# Mutating a minibinder against a CSD domain-containing protein

The target is a CSD domain-containing protein from Hyphomicrobiales.

Target sequence: MTVTGTVAWLDLTKQFGFVALSNGYGDAFLHMSVLKEAGYVWLPRGTKVRVRIEQERGKQRVAEVLEIDTSTARPGENEPIQRKPKT

Starting minibinder: SLEERKYLMIRDELAEVLVARVLKRLAPELGQGLTDIELIEDIANDTKDEAKEGLEEVQKKKGVDLEITDAIMQDLSVFVLDQVISIINNQ

Predicted structure:
């Protein structure tokens, strides 16, 4: 399932966080490994994303980050740190 | 805000109960050899579920007039999660 959402929080020490999904779809677990596959090291709270969600054991997780809109990051939060994908 | 003050007055006591509940749910999984990622995912989700249930219970049982906001839910979830992870890592 592909849906838009907003990064609720992402903690570098814990290496995970949650995306608050649009239109009442709830929250999805986001592990840093999935974010790194999309070419990013970290996203600030408030960043809008388009993600592919998988459900396992009744729990929602981000399987893939498809798009990131950094223009919606909250003022005063750290900006997204992008790693260039290796070609 | 007034709602944040009401919440903070009960947060520590509520978190103690919720940490115990989360650890009880996780005990079977801890013995099953789950990977670190699967365990972290389970901890995080169980903590959000317990935080939601715990605040609803406090409102009903103690008659606390607390408006549950997204900020309160996030703070409680993170607060409980930090304590659960700390306990697991210190075992």

Every structure and binding outcome here is computed, and none has been measured.

## Design 1: L81E

The predicted effect of L81E on affinity is detrimental. In the parent (the best design so far, here the starting sequence), Leu81 on helix 3 rests against the target's Trp9, Lys14 and Phe16. With glutamate, no reliable binding pose emerges, probably because a carboxylate is costly to bury beside aromatic rings. Leu81 stays.

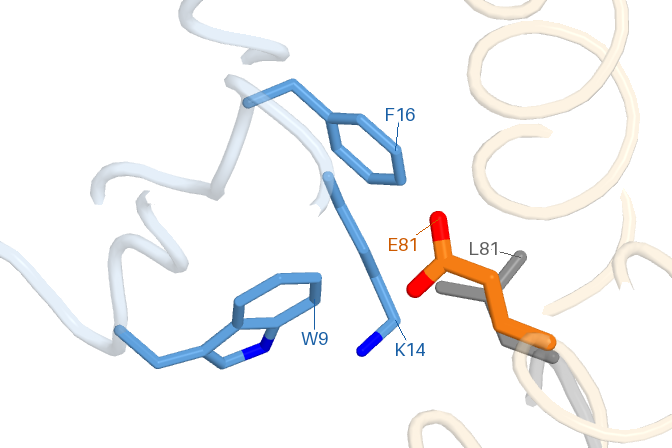
L81E laid onto the parent's pose, with the old side chain gray, the new one orange, and target residues Trp9, Lys14 and Phe16 blue. Here and below, any dashes link polar atoms that lie close in one sampled model; the description keeps to bonds found in a majority of the models.

## Design 2: A44Y

The sequence containing A44Y is predicted to bind about as tightly as the parent. Ala44, on binder helix 2, touches the target's Phe16, Phe18 and Phe29. Tyrosine instead meets target Trp9, Phe18 and Asp27, hydrogen bonding to the aspartate. The pose shifts, and binder Ile37 trades target His31 for Phe29 and Arg61. Gains and losses apparently cancel, and Ala44 is kept.

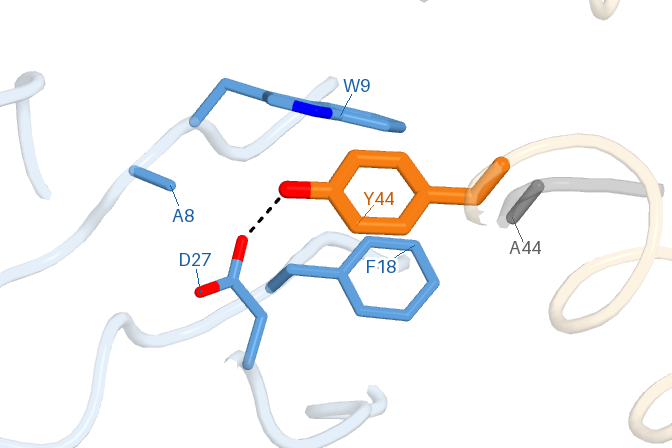
A44Y near target Trp9, Phe18 and Asp27, with the parent laid onto the new pose.

## Design 3: N45D

Once N45D is introduced, predicted binding weakens. Asn45 on helix 2 lies against the target's Lys59, so an acid might look attractive, but the variant cannot be placed with confidence. One possible reason is that the nearby target surface, which includes Phe18 and Phe29, suits a neutral side chain better. The mutation is dropped.

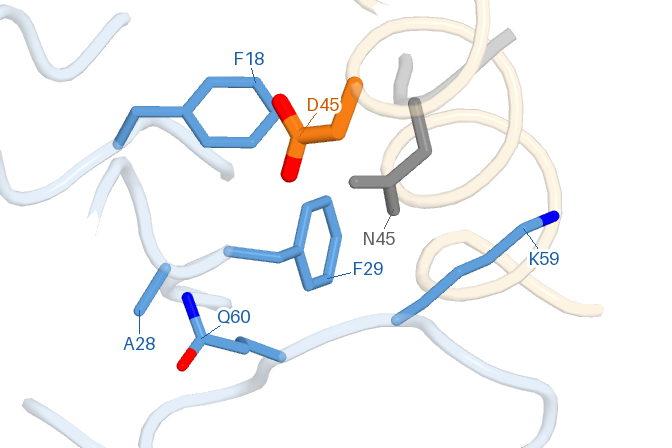
N45D laid onto the parent's pose, near target Phe18, Phe29 and Lys59.

## Design 4: K48I

K48I is expected to harm affinity. Lys48 on binder helix 2 lies along the target's Phe18 and forms a salt bridge with its Asp27. Isoleucine is hydrophobic but shorter, branched and uncharged, and the variant has no convincing pose. Losing the salt bridge is the likely cost, and the parent keeps lysine.

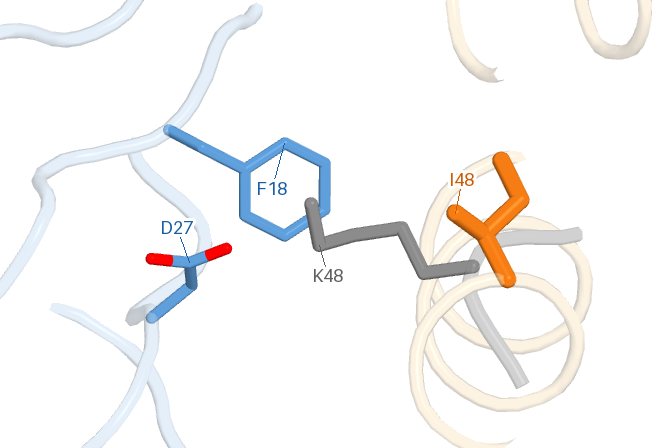
K48I laid onto the parent's pose, beside target Phe18 and Asp27.

## Design 5: E41G and K48M

The sequence containing E41G and K48M is modelled as binding more loosely. In the parent, Glu41 on helix 2 touches target Phe29 and pairs with Arg61. Glycine removes that side chain and tends to destabilize helices, while methionine cannot replace Lys48's salt bridge to target Asp27. The pose becomes uncertain, either mutation could be responsible, and neither is kept.

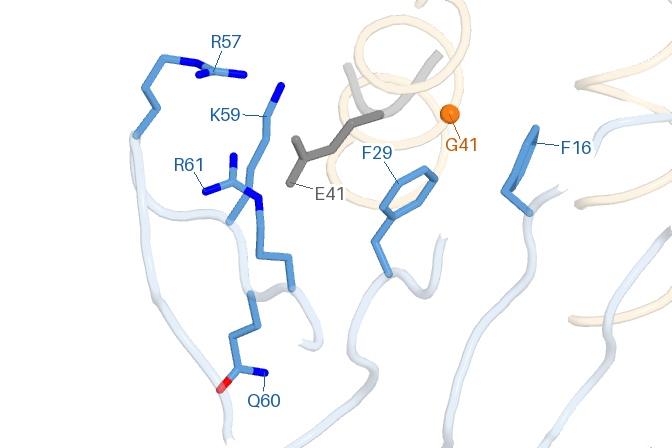
E41G laid onto the parent's pose, with target residues including Phe29 and Arg61.

## Design 6: E41D

With E41D alone, the design becomes a weaker predicted binder. Aspartate preserves the charge, yet no dependable complex is found. It is one methylene shorter than glutamate, which suggests that the binder needs reach as well as charge to pair with target Arg61. Glu41 stays.

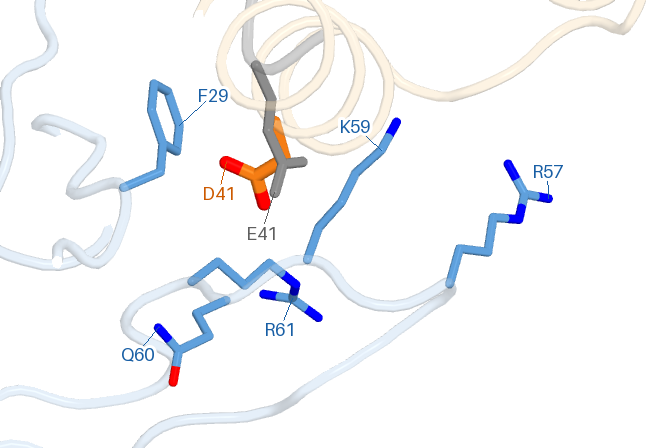
E41D with target Phe29, Lys59 and Arg61 among its neighbours.

## Design 7: L8R and D42E

The computed effect of L8R with D42E on affinity is strongly beneficial. Position 8 on helix 1 makes no consistent target contact as either residue. On helix 2, Asp42 pairs with target Arg57 and Lys59, whereas Glu42 pairs only with Lys59 in this model.

The pose also shifts. Binder Asp70 meets target Ala8, and binder Gln74 gains hydrogen bonds to target Asp11 and Arg45. Meanwhile, binder Leu81 leaves target Trp9, and binder Ile85 leaves target Lys14 and Phe16. This reseating may underlie the gain, but neither mutation can be credited alone. Both carry forward in the new parent.

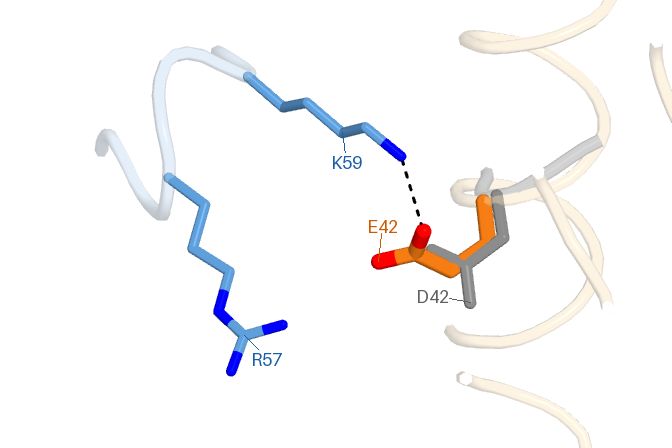
D42E beside target Arg57 and Lys59.

## Design 8: E41W

The sequence containing E41W is predicted to bind far more loosely. Glu41 still touches target Phe29 and pairs with Arg61 in the new parent, and the tryptophan variant finds no settled pose. An indole could in principle stack with either residue, but here it seems a poor substitute for the salt bridge. The parent is unchanged.

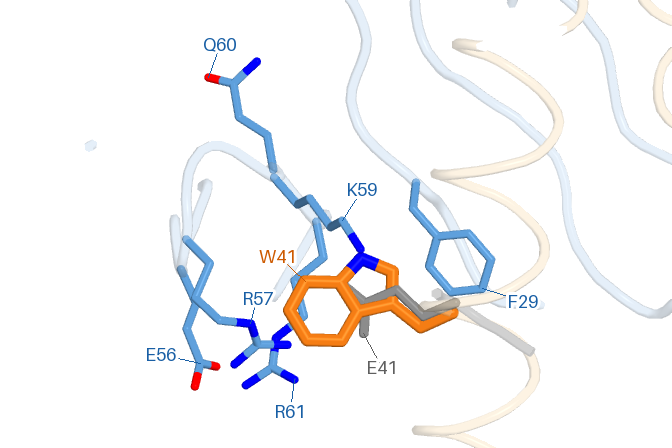
E41W with target residues including Phe29, Glu56 and Arg61.

## Design 9: N45W

Once N45W is introduced, the design becomes a much tighter predicted binder. The parent's Asn45 touches target Phe18 and Lys59. Tryptophan keeps those contacts, extends across Asp27, Ala28 and Phe29, and hydrogen bonds to the target backbone at Gln60. Elsewhere, binder Ser77 gains target Phe16, while binder Gln74 loses its hydrogen bond to target Arg45.

The indole plausibly suits this patch because it covers aromatic surface and donates a hydrogen bond, neither of which aspartate does well. This design becomes the parent.

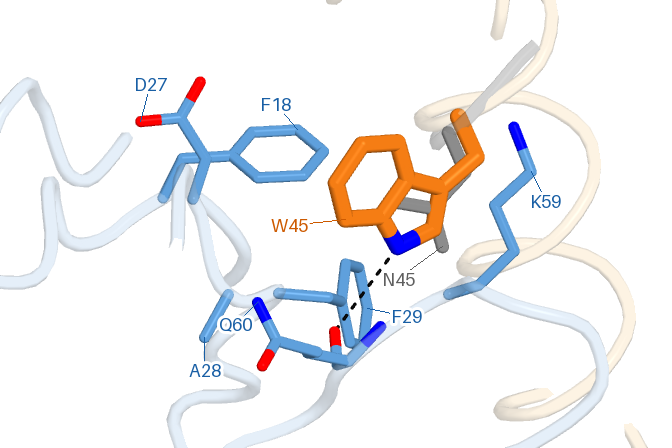
N45W among target Phe18, Asp27, Ala28, Phe29, Lys59 and Gln60.

## Design 10: E4Y and E42D

The expected effect of E4Y with E42D on affinity is unfavorable. Position 4 on helix 1 has no lasting target contact before or after. Glu42 pairs with target Arg57 in the current parent; aspartate pairs with both Arg57 and Lys59. Binder Glu38 also gains a salt bridge to target Arg57 but approaches the like-charged Glu56. These contacts do not clearly explain the loss, and both mutations are discarded.

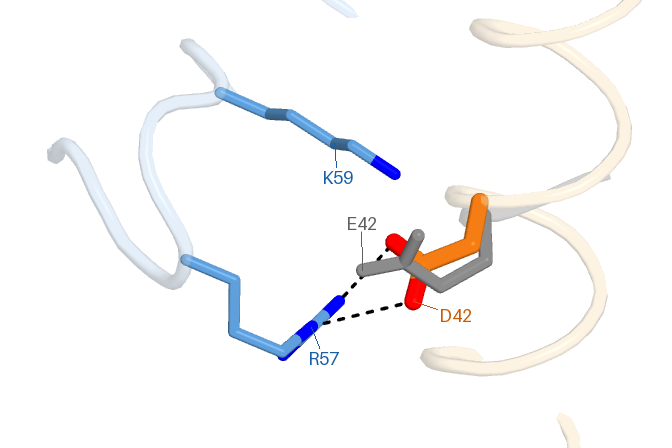
E42D beside target Arg57 and Lys59.

## Design 11: I40R and E41D

The sequence containing I40R and E41D is computed to bind much more loosely. Ile40 on helix 2 sits against target Phe16 and Phe29, and arginine gives up both for a hydrogen bond to the backbone of target Lys14. Binder Asp41 still touches Phe29 but no longer reaches Arg61. Lost hydrophobic contact and the lost salt bridge probably both matter. Neither mutation is kept.

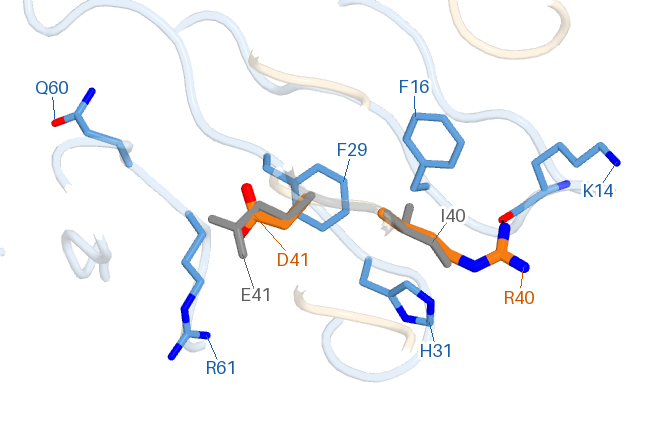
I40R and E41D with target Lys14, Phe16, Phe29 and Arg61.

## Design 12: E41R

With E41R in place, predicted binding becomes far weaker. Arginine still touches target Phe29 and Arg61 and even pairs with Glu56, but it puts a positive charge beside Arg61, where the parent has a negative one. Binder Trp45 also loses its hydrogen bond to target Gln60. The repulsion and lost contacts seem to outweigh the new pairing, so Glu41 stays.

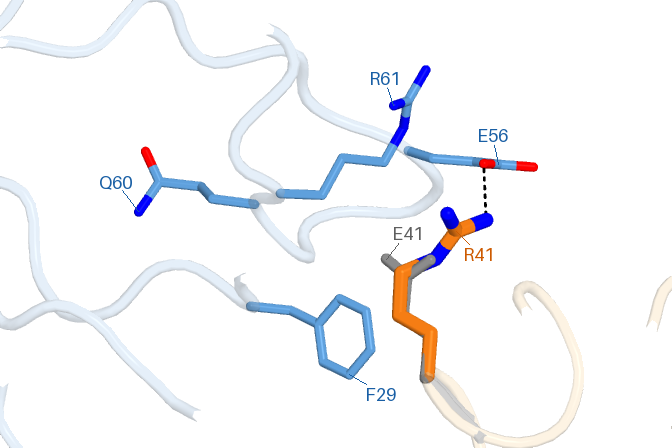
E41R among target Phe29, Glu56, Gln60 and Arg61.

## Design 13: R25T and E41L

The predicted effect of R25T with E41L on affinity is severely detrimental. Arg25 on helix 1 sits near target Lys59, so threonine should remove a repulsion. Leucine at 41, however, cannot form the salt bridge to target Arg61, and no trustworthy pose remains. The other results at 41 make E41L the likelier culprit, though R25T is not tested alone. Both are dropped.

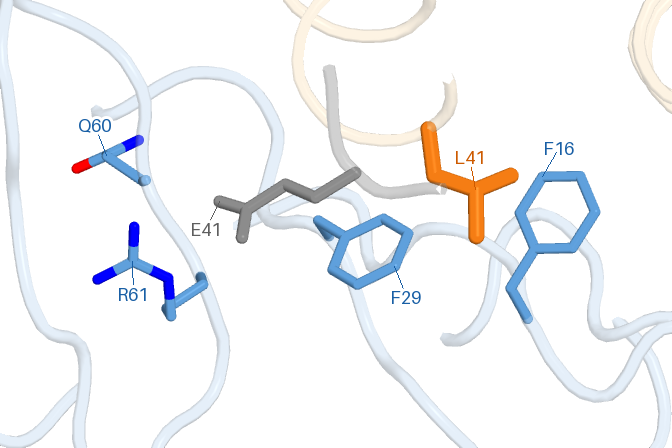
E41L laid onto the parent's pose, near target Phe16, Phe29 and Arg61.

## Design 14: I37P and K48R

The sequence containing I37P and K48R is expected to bind far more loosely. Binder Arg48 preserves lysine's contacts with target Phe18 and Asp27, including the salt bridge. Pro37 loses isoleucine's contact with target His31, binder Ile40 leaves target Phe29, and binder Trp45 loses its hydrogen bond to Gln60. Proline may disturb helix 2, although a cost from arginine cannot be excluded. Neither carries forward.

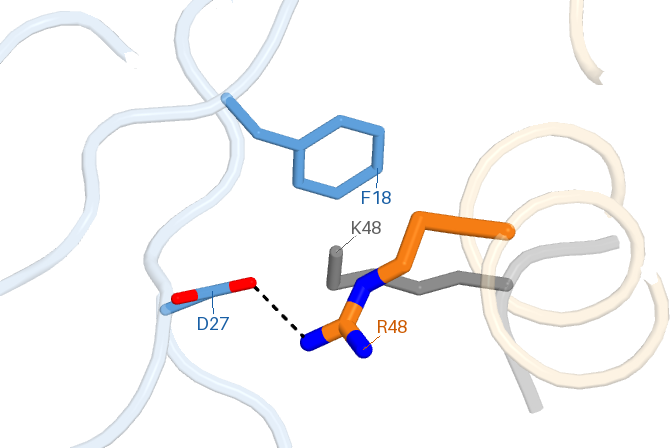
K48R beside target Phe18 and Asp27.

## Design 15: E41D and V78Y

Once E41D and V78Y are introduced, the design becomes a much weaker predicted binder. Val78 on helix 3 fits against target Asp11 and Lys14, where tyrosine may be too bulky, but the variant gives no firm pose to inspect. Shortening binder Glu41 is already unfavorable by itself in design 6, so tyrosine's share is unknown. The parent stands.

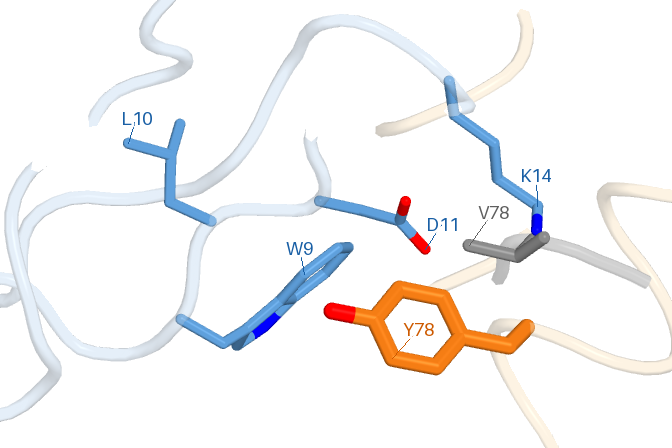
V78Y near target Trp9, Leu10, Asp11 and Lys14.

## Design 16: Q74E

Q74E has essentially no expected effect on affinity. Gln74 on helix 3 touches target Trp9 and hydrogen bonds to Asp11. Glutamate stays against both but loses the hydrogen bond, placing its charge near Asp11 while gaining a salt bridge with target Arg45. Attraction and repulsion appear to balance, and glutamine is retained.

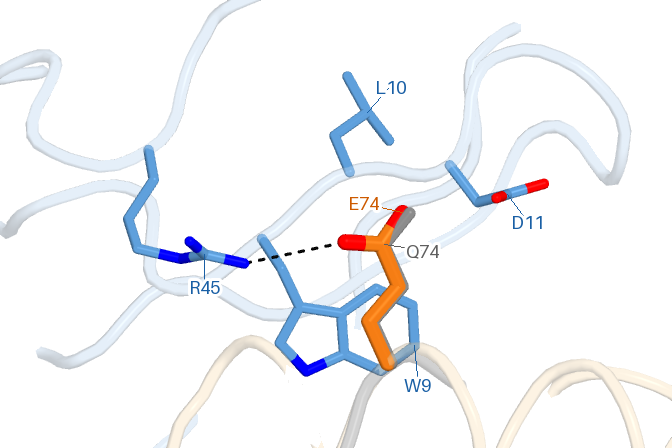
Q74E among target Trp9, Leu10, Asp11 and Arg45.

## Design 17: K48L

The sequence containing K48L is predicted to bind much more loosely. The parent's lysine contacts target Phe18 and Asp27, whereas the leucine variant cannot be positioned reliably. Leucine is comfortable in helices, so this points more clearly than K48I to the missing positive charge. Lys48 stays.

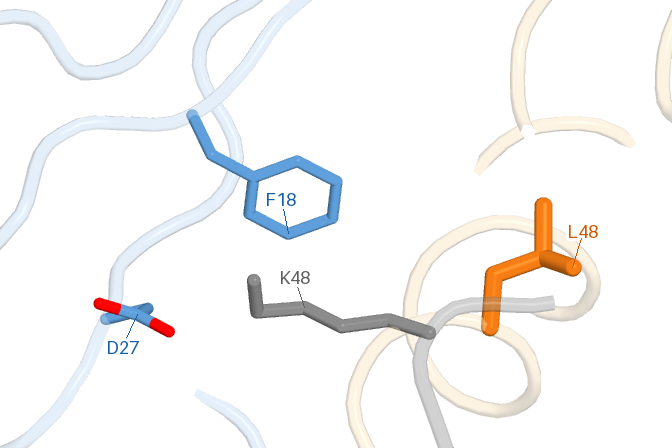
K48L laid onto the parent's pose, beside target Phe18 and Asp27.

## Design 18: A44R and A71K

With A44R and A71K, modelled binding becomes far weaker. Replacing binder Ala44 with arginine would push a long, charged side chain toward target Phe16, Phe18 and Phe29. Ala71 on helix 3 only grazes target Arg45, which lysine might repel. No clear pose emerges to separate these explanations, though the earlier tolerance of tyrosine at 44 argues against size alone. Both mutations are dropped.

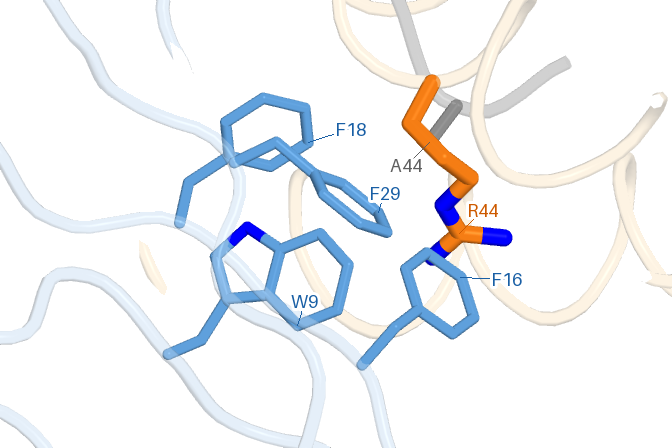
A44R laid onto the parent's pose, near target Trp9, Phe16, Phe18 and Phe29.

## Design 19: I37L

The predicted effect of I37L on affinity is negligible. Ile37 on helix 2 touches target His31, and leucine keeps that contact while adding Phe29. The similar hydrophobic side chains seem interchangeable here, and the parent keeps isoleucine.

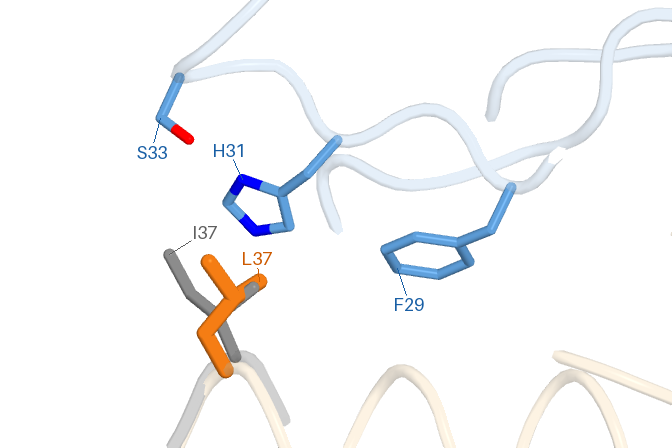
I37L near target Phe29, His31 and Ser33.

## The resulting binder

The best design overall is design 9, which carries L8R, D42E and N45W and is predicted to bind far better than the starting sequence, with a confidently modelled interface.

Final sequence: SLEERKYRMIRDELAEVLVARVLKRLAPELGQGLTDIELIEEIAWDTKDEAKEGLEEVQKKKGVDLEITDAIMQDLSVFVLDQVISIINNQ

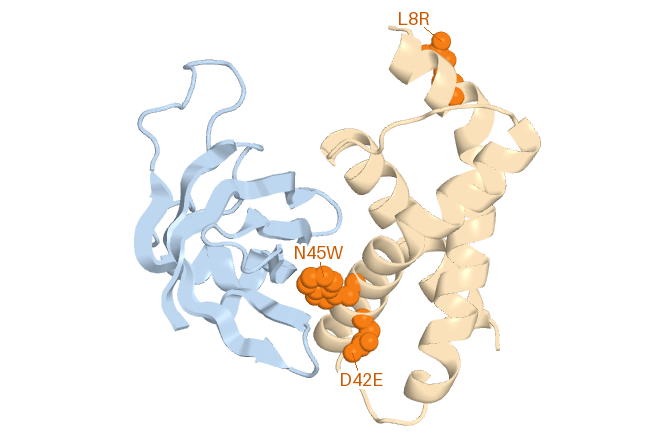
The final complex, with the target pale blue, the binder pale orange, and the side chains from L8R, D42E and N45W as orange spheres.

## What this target wants from a binder

The predictions favor a helix 2 that covers the target's Phe16, Phe18 and Phe29 with uncharged side chains: isoleucine at 40, alanine at 44 (tyrosine is tolerated in the starting design), and especially tryptophan at 45, which adds a hydrogen bond to the target backbone. Either isoleucine or leucine serves at 37, against target His31.

Around that patch, they favor charges with the right sign and reach. Binder Glu41 pairs with target Arg61 and binder Lys48 with target Asp27, and every design that replaces either fares worse. Glu42 near target Arg57 and Lys59 is favored together with binder Arg8, although their contributions are unresolved.

On helix 3, the preferred binder has Leu81 against target Phe16, Val78 and Asp82 beside target Lys14, and glutamine or glutamate at 74 against target Trp9.

The predictions argue against shortening, neutralizing or reversing the acid at 41, putting a hydrophobic residue at 48, or placing acids at 45 or 81. Arginine at 40 or 44 and proline at 37 also look risky, though each appears only alongside another mutation.